Engineer: The target is an archaeal protein with an intracellular proteinase inhibitor BsuPI domain, and the binder is a nanobody, numbered sequentially rather than by an antibody scheme.

Target: MQDEDMEKILKLEIKSLKMGDFTLNLEIQVSNMGDIDLRLKLIDNTLATLKMMNFHGEHMFEHPIKVGSSEIYIRAGKSYVLNCKVKLPPLGSGIYYIYLASSFLLDIFPKFVYLESTLKKVIL

Starting binder: EVQLVESGGGLVQAGGSLRLSCVASGITLAGNILAWYRQPPGNERDWVATISATGTYYADSVKGRFTVSRDNAKNTLYLQMNSLEPEDTATYYCWDDRHRIWGQGTLVTVSS

The predicted pose of the binder on its target:
């Protein structure tokens, strides 16, 4: 089974996003759209890394979002949801884009899987 | 220019040892999630080992025989392979997860 096949059944999303006083409030979702239960081993207890780009596509900031476990279990057709806050560094006013990137080790083949969320626009 | 270059592959007898190196240029490896993969002849690329900021992780088939490590001063990832078996014959690739880049590979052949 190829990584592309696993990426079609796992989905990483920013489900909601709210900007506060230089704080991003995120609802992160990892969905198992397949028909088998999945155990995802988290590298460094990291569910996802938030990445932020300016409108030129230059990466300005990244922040690993950690959980209290070395793995998560997602039943077929279900999702794992985490709400978190990320404090932003001093950034200038302007248009930015954020996304999530995750790498997991799976019990099943293939064992190392990479996912990205779609981009979300943030105006500061 | 950004690249990863593997070396240290070759022909070795079963039971022998090899140490593979992966040297990065144009990027810094320190703190990154780094991995070794291998592609046996006629087969798909398989995960072998991963090193992160806090730990190391191994495929079941290599646990106890292979050790992944890195030397940040030399910007180099290593794979120490002991007790080699013919089934370990493959082209070995390094991978930098942060930058999403592969090396070009180094061939390891284990003869019985």
């Amino acid at each position: 089974m190829q990584d592309e096949d696993m990426e079609k059944i796992l989905k990483l999303e920013i489900k909601s996003l709210k900007m506060g006083d230089f704080t991003l409030n995120l609802e992160i979702q990892v969905s198992n759209m397949g028909d088998i239960d999945l155990r995802l081993k988290l590298i460094d207890n990291t569910l996802a890394t938030l990445k932020m780009m300016n409108f030129h596509g230059e990466h300005m900031f990244e922040h690993p979002i950690k959980v209290g476990s070395s793995e998560i279990y997602i039943r077929a057709g279900k999702s794992y949801v985490l709400n978190c806050k990320v404090k932003l560094p001093p950034l200038g006013s302007g248009i930015y884009y954020i996304y999530l990137a995750s790498s997991f080790l799976l019990d099943i083949f293939p064992k190392f899987v990479y996912l990205e969320s779609t981009l979300k626009k943030v105006i500061l | 220019e950004v690249q990863l270059v593997e070396s240290g592959g070759g022909l070795v007898q079963a039971g022998g040892s090899l140490r593979l190196s992966c040297v990065a240029s144009g990027i810094t490896l320190a703190g990154n999630i780094l991995a070794w993969y291998r592609q046996p002849p006629g087969n798909e690329r398989d995960w072998v080992a991963t090193i992160s900021a806090t730990g190391t992780y191994y495929a079941d088939s290599v646990k106890g025989r292979f050790t992944v490590s890195r030397d940040n001063a030399k910007n180099t990832l290593y794979l120490q392979m002991n007790s080699l078996e013919p089934e370990d014959t493959a082209t070995y690739y390094c991978w930098d997860d942060r930058h999403r880049i592969w090396g070009q590979g180094t061939l390891v052949t284990v003869s019985s």

Where is the site?

Analyst: It spans a target loop carrying I43 and D44 and strands carrying K41, E62, S103, L105, K111, F112 and Y114. The structures and binding effects are all computed estimates, not measurements.

Engineer: Binder T54, in CDR2, hydrogen-bonds to target D44. In CDR3, D97 hydrogen-bonds to target S103 and rests on F112, while R100 lies against target Y114. Suppose T54→S, D97→P and R100→F are introduced. What happens?

Analyst: Binding is predicted to weaken, so the starting design remains the current lead. The variant has no reliable placement. Proline cannot make aspartate's side-chain hydrogen bond, which may contribute.

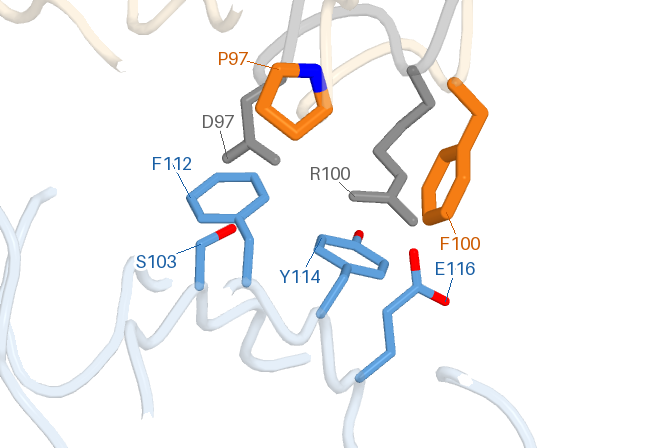
D97→P and R100→F overlaid on the earlier pose near target S103, F112 and Y114, with old side chains gray, new ones orange and target residues blue. These views use one predicted model apiece and draw its polar contacts as dashes; the text follows the consensus of the predictions, so the two can differ.

Engineer: Binder S52 also hydrogen-bonds to target D44. How would binding shift with S52→A?

Analyst: It is expected to weaken, and the pose becomes uncertain. Alanine perhaps takes up space beside the target loop without offering a hydrogen bond in return.

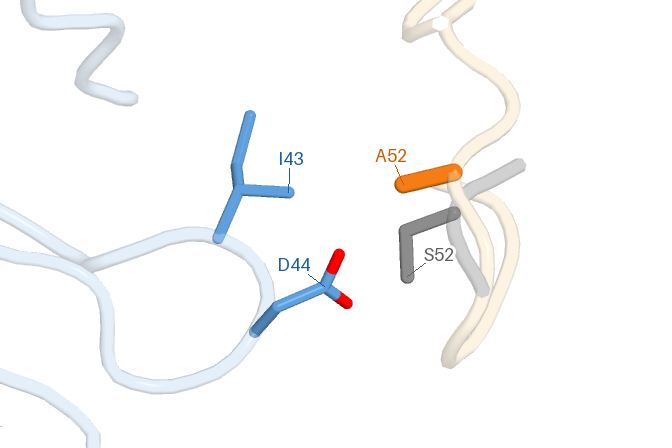
S52→A beside target I43 and D44.

Engineer: Binder G55, in CDR2, grazes target D44, and R100 rests on target Y114. G55→S with R100→P would impair recognition. True?

Analyst: Not true; predicted recognition improves greatly, making this the current lead. S55 and P100 keep their predecessors' contacts. Elsewhere, binder T50 gains packing on target F112, and binder Y37 and W95 on target M1, while binder A53 and D97 lose their hydrogen bonds. The interface seems to resettle, but neither substitution can take sole credit.

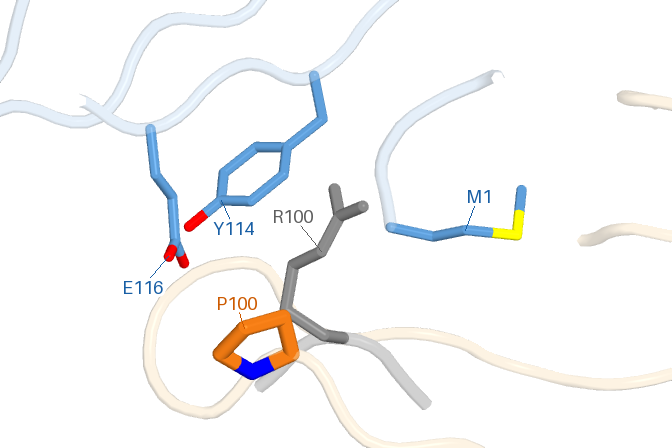
R100→P near target M1, Y114 and E116.

Engineer: Binder T54 bonds to target D44, S55 brushes it, and CDR3's R98 forms a salt bridge with target E62. Are T54→N, S55→G and R98→L likely to hurt?

Analyst: Yes, modelled binding drops. N54 keeps the hydrogen bond, but G55 has no stable contact, L98 only skims target K51, H59 and E62, and packing on target M1 disappears. Losing the charge pair is one plausible cost.

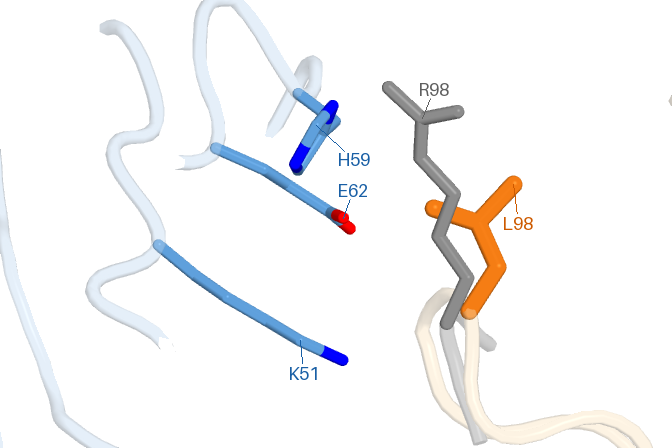
R98→L near target K51, H59 and E62.

Engineer: Binder T50, in CDR2, sits on target F112, with T54 and R98 engaging target D44 and E62. T50→R, T54→Q and R98→L: good idea or bad?

Analyst: Bad; predicted binding drops sharply, and no dependable pose emerges. A long, charged arginine may suit the hydrophobic surface poorly, and leucine again cannot form the salt bridge.

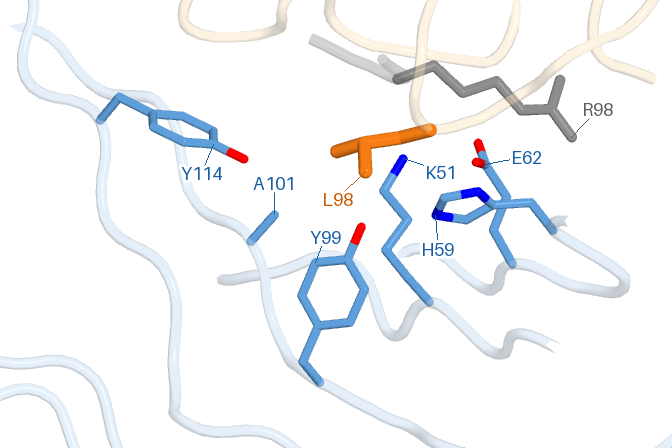
R98→L amid target K51, H59, E62 and Y114.

Engineer: Binder I33, in CDR1, contacts target I43 and F112, T50 meets target F112, and CDR2's Y57 covers target I43 and L105. Would a variant with I33→L, T50→I and Y57→V beat the current lead?

Analyst: It is predicted to fall far short. Its contacts cannot be trusted, but valine is probably too short to cover the patch beneath the tyrosine ring.

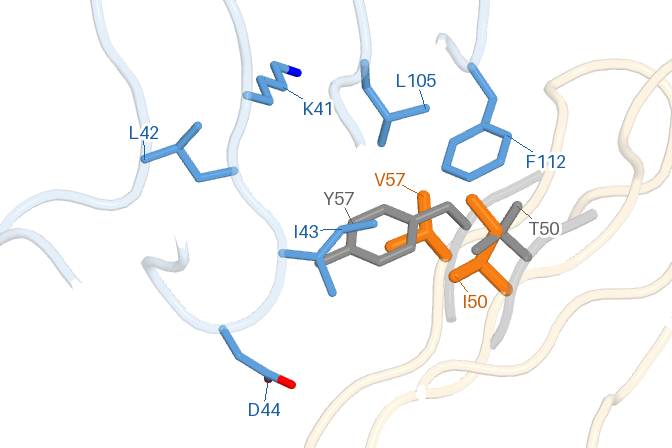
Y57→V and T50→I near target K41, I43, L105 and F112.

Engineer: Binder T50 and Y57 share that hydrophobic patch, and P100 leans on target Y114. Suppose T50→W, Y57→E and P100→Q go in. What follows?

Analyst: Computed binding weakens greatly, with no clear docking position. Tryptophan may crowd the patch, while glutamate would bring charge onto nonpolar side chains.

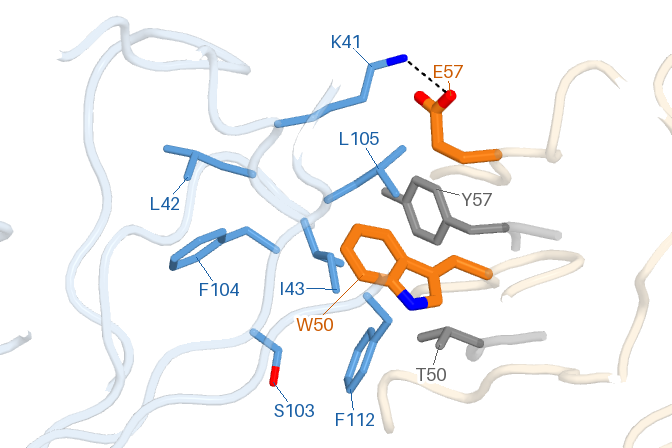
T50→W and Y57→E near target K41, I43, L105 and F112.

Engineer: Binder T50 contacts target F112, S52 bonds to target D44, and A53 just reaches that aspartate. How would binding shift with T50→I, S52→G and A53→E?

Analyst: It is predicted to strengthen greatly, and this becomes the current lead. I50 spans target I43, L105 and F112. G52 makes little contact, but binder E53, T54 and S55 now hydrogen-bond to target D44 through their backbones, and S55 settles against target I43. Binder I33 loses target F112, and binder W95 loses target M1.

Isoleucine plausibly fills the hydrophobic patch, while glycine may let CDR2 turn its backbone amides toward the aspartate. Their contributions are not separated.

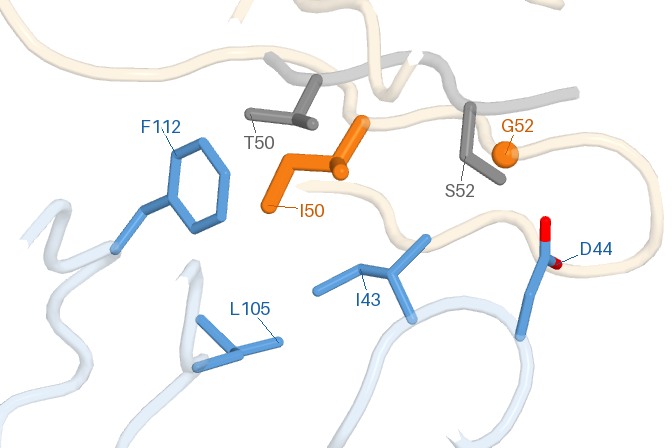
T50→I and S52→G near target I43, D44, L105 and F112.

Engineer: Binder I51 and G52 lightly touch the target loop, while D97 now contacts target Y114 and bonds through its backbone to target K51. I51→F, G52→K and D97→Y would impair recognition. True?

Analyst: True, and severely in the prediction, which leaves the placement unresolved. Each substitution adds bulk, so crowding is a reasonable guess.

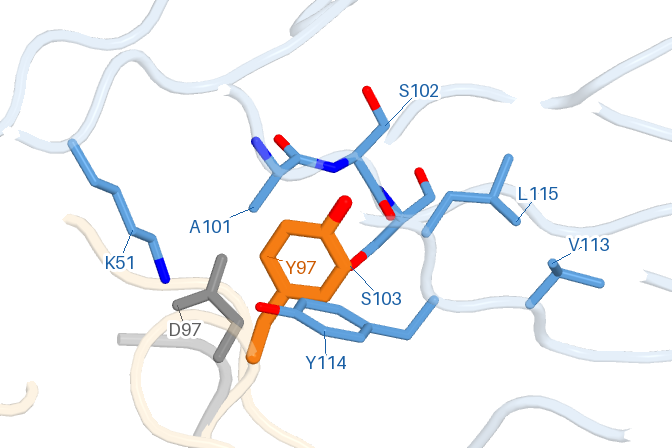
D97→Y overlaid on the earlier pose near target K51, S103 and Y114.

Engineer: Binder I33 touches target I43. Binder Y57 lies across target K41, I43 and L105 and hydrogen-bonds to L42's backbone. Are I33→V and Y57→G likely to hurt?

Analyst: Yes, a large loss is predicted. V33 still meets target I43, but G57 scarcely reaches target L105. The pose shifts, parting binder S55 from target I43 and binder H99 from target H59. Removing tyrosine's ring and hydroxyl is the likelier cause.

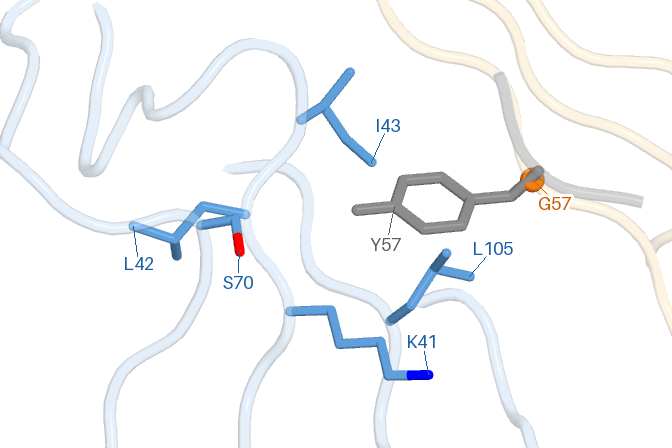
Y57→G near target K41, L42, I43 and L105.

Engineer: Binder I50 fills the hydrophobic patch, and R98 pairs with target E62 while its backbone bonds to target K51. I50→M and R98→I: good idea or bad?

Analyst: Bad; modelled binding falls steeply, without a credible pose. Isoleucine cannot replace the salt bridge, and flexible methionine may fit the patch less snugly.

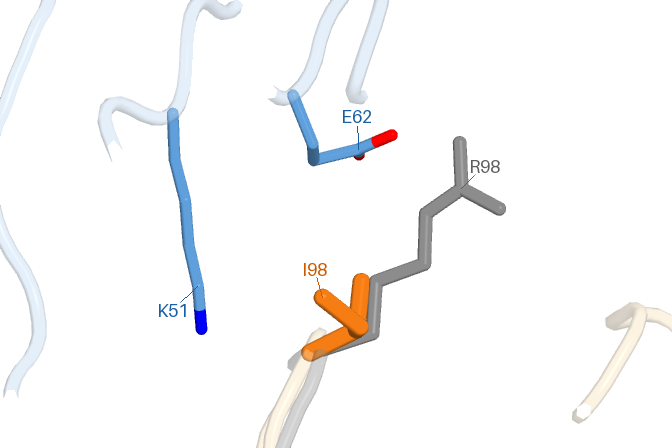
R98→I near target K51 and E62.

Engineer: Binder P100 rests on target Y114. If P100→S were built, would it beat the current lead?

Analyst: No, it is expected to fall short. S100 keeps that contact and adds a hydrogen bond to target M1's backbone, but binder H99 loses target H59. The new bond may not repay that loss, and serine offers little packing surface.

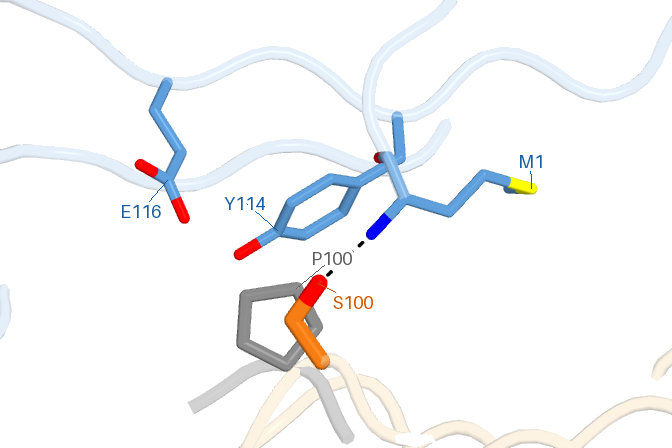
P100→S near target M1, Y114 and E116.

Engineer: Binder I50 and Y57 both cover target I43 and L105, and P100 meets target Y114. Suppose I50→V, Y57→K and P100→F are introduced. What happens?

Analyst: Predicted binding weakens greatly, and the arrangement is too uncertain to read. Valine and lysine probably cover the patch less well, and target K41 could repel the lysine.

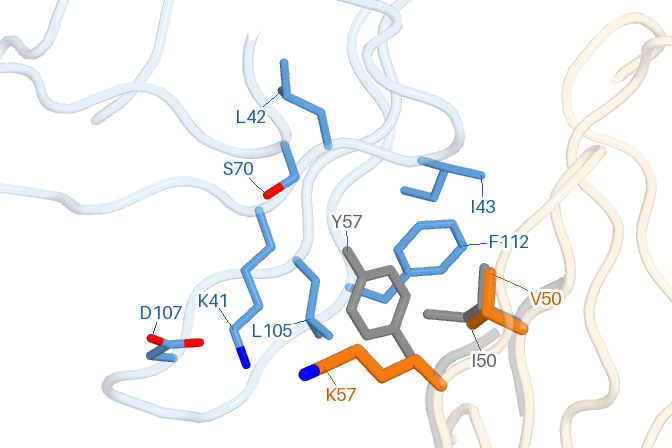
Y57→K and I50→V overlaid on the earlier pose near target K41, I43, L105 and F112.

Engineer: Binder G52 only brushes target I43 and D44. How would binding shift with G52→R?

Analyst: It is computed to weaken sharply, with no settled pose. Light contact need not mean spare room: arginine probably disrupts CDR2's close approach to the target loop, despite the attractive negative charge there.

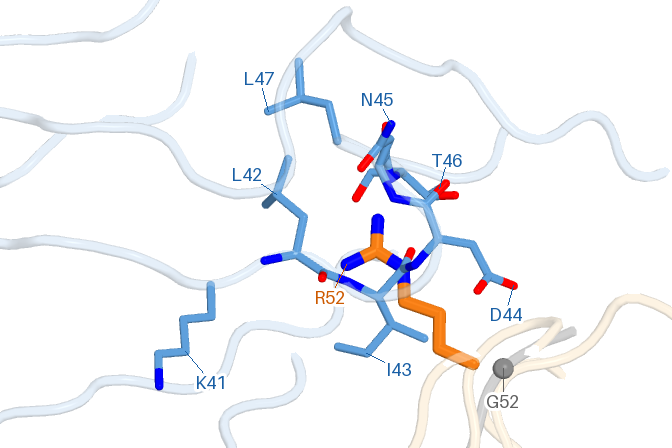
G52→R overlaid on the earlier pose near target I43, D44 and N45.

Engineer: Binder I33 rests on target I43, and E53's backbone bonds to target D44. I33→W with E53→M would impair recognition. True?

Analyst: True; the predicted loss is large, and the binder's position is unclear. Methionine could make the same backbone bond, so tryptophan's bulk is the more natural suspect, though unproven.

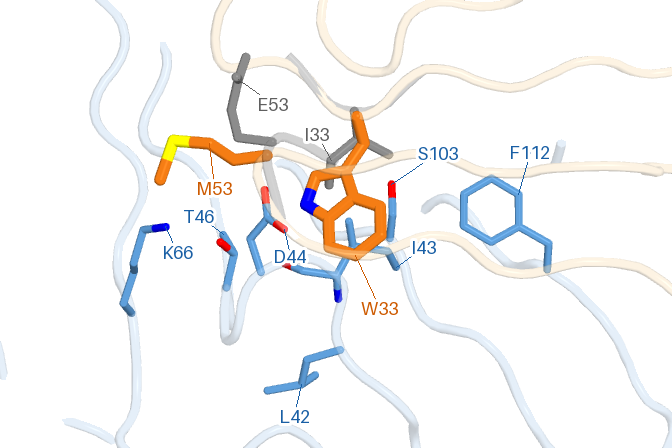
I33→W and E53→M overlaid on the earlier pose near target I43, D44 and F112.

Engineer: Binder G52 skims the target loop. Binder D97 and R98 contact target Y114 and E62 respectively, and their backbones bond to target K51. Are G52→S, D97→E and R98→Y likely to hurt?

Analyst: Yes, expected binding declines. S52 hydrogen-bonds to target D44 and E97 keeps target Y114, but the salt bridge and the bonds to target K51 vanish. Binder T54 loses its backbone bond, and binder I50 and S55 leave target I43. Those losses apparently outweigh serine's bond.

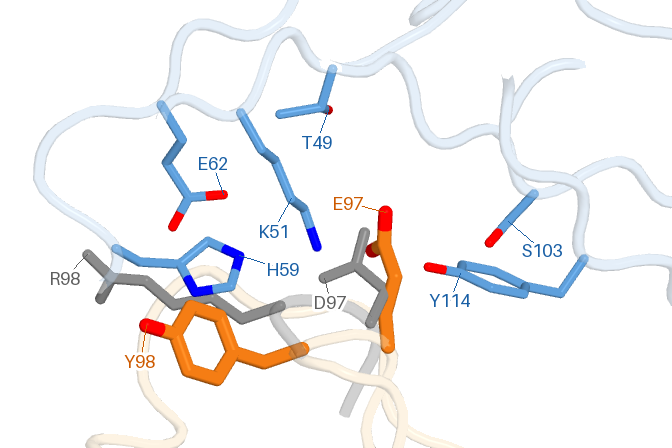
D97→E and R98→Y near target K51, H59, E62 and Y114.

Engineer: Binder P100 lies against target Y114. P100→R: good idea or bad?

Analyst: Good; predicted affinity rises, making this the current lead. R100 keeps that contact, and binder D97 regains target S103 and F112, although binder Y37 and W95 leave target F112 and binder I50 leaves target I43. Removing proline may free CDR3 to settle better. Since this restores the starting arginine, the earlier gain may have come from G55→S, though the surrounding sequence now differs.

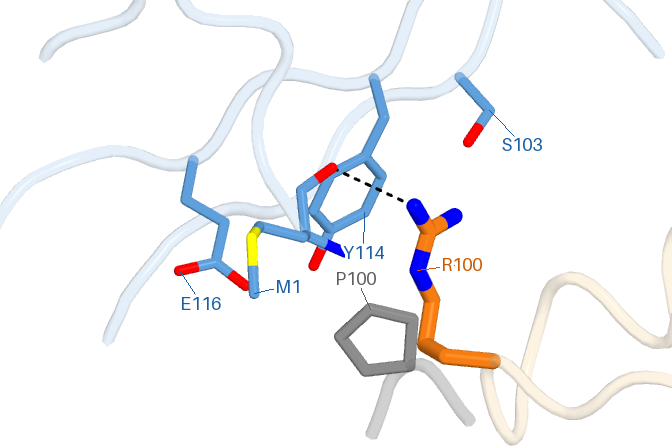
P100→R near target M1, S103, Y114 and E116.

Engineer: Which design is best overall?

Analyst: This one, carrying T50→I, S52→G, A53→E and G55→S. It is predicted to bind far better than the start, with a confidently modelled interface.

Final binder: EVQLVESGGGLVQAGGSLRLSCVASGITLAGNILAWYRQPPGNERDWVAIIGETSTYYADSVKGRFTVSRDNAKNTLYLQMNSLEPEDTATYYCWDDRHRIWGQGTLVTVSS

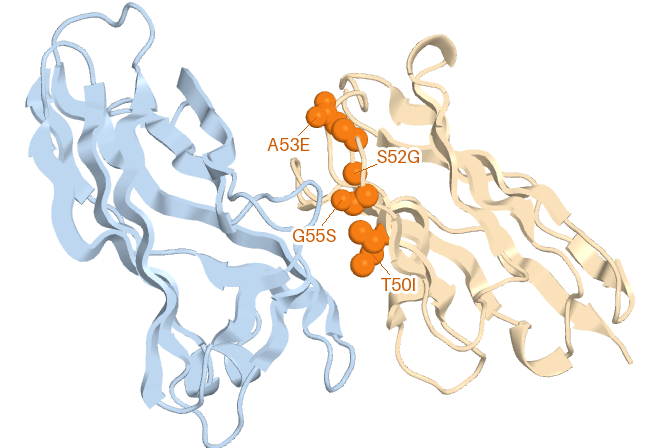
The final complex, with the target pale blue, the binder pale orange and side chains that differ from the start as orange spheres.

Engineer: What does this target want from a binder?

Analyst: The predictions favor hydrophobic cover over target I43, L105 and F112, supplied by binder I33, I50, framework W47 and Y57, which also bonds to the target backbone. Around target D44, they favor a close-fitting CDR2, with glycine at 52, backbone hydrogen bonds from 53 to 55, and small hydroxyl side chains at 54 and 55. In CDR3, they favor D97 at target S103, R98 paired with target E62, and arginine over proline or serine at 100, against target Y114.

They disfavor a large side chain at binder position 52. Variants that add aromatic bulk at 33 or 50, remove the ring at 57 or drop the charge at 98 also fare worse, though those substitutions always come with others.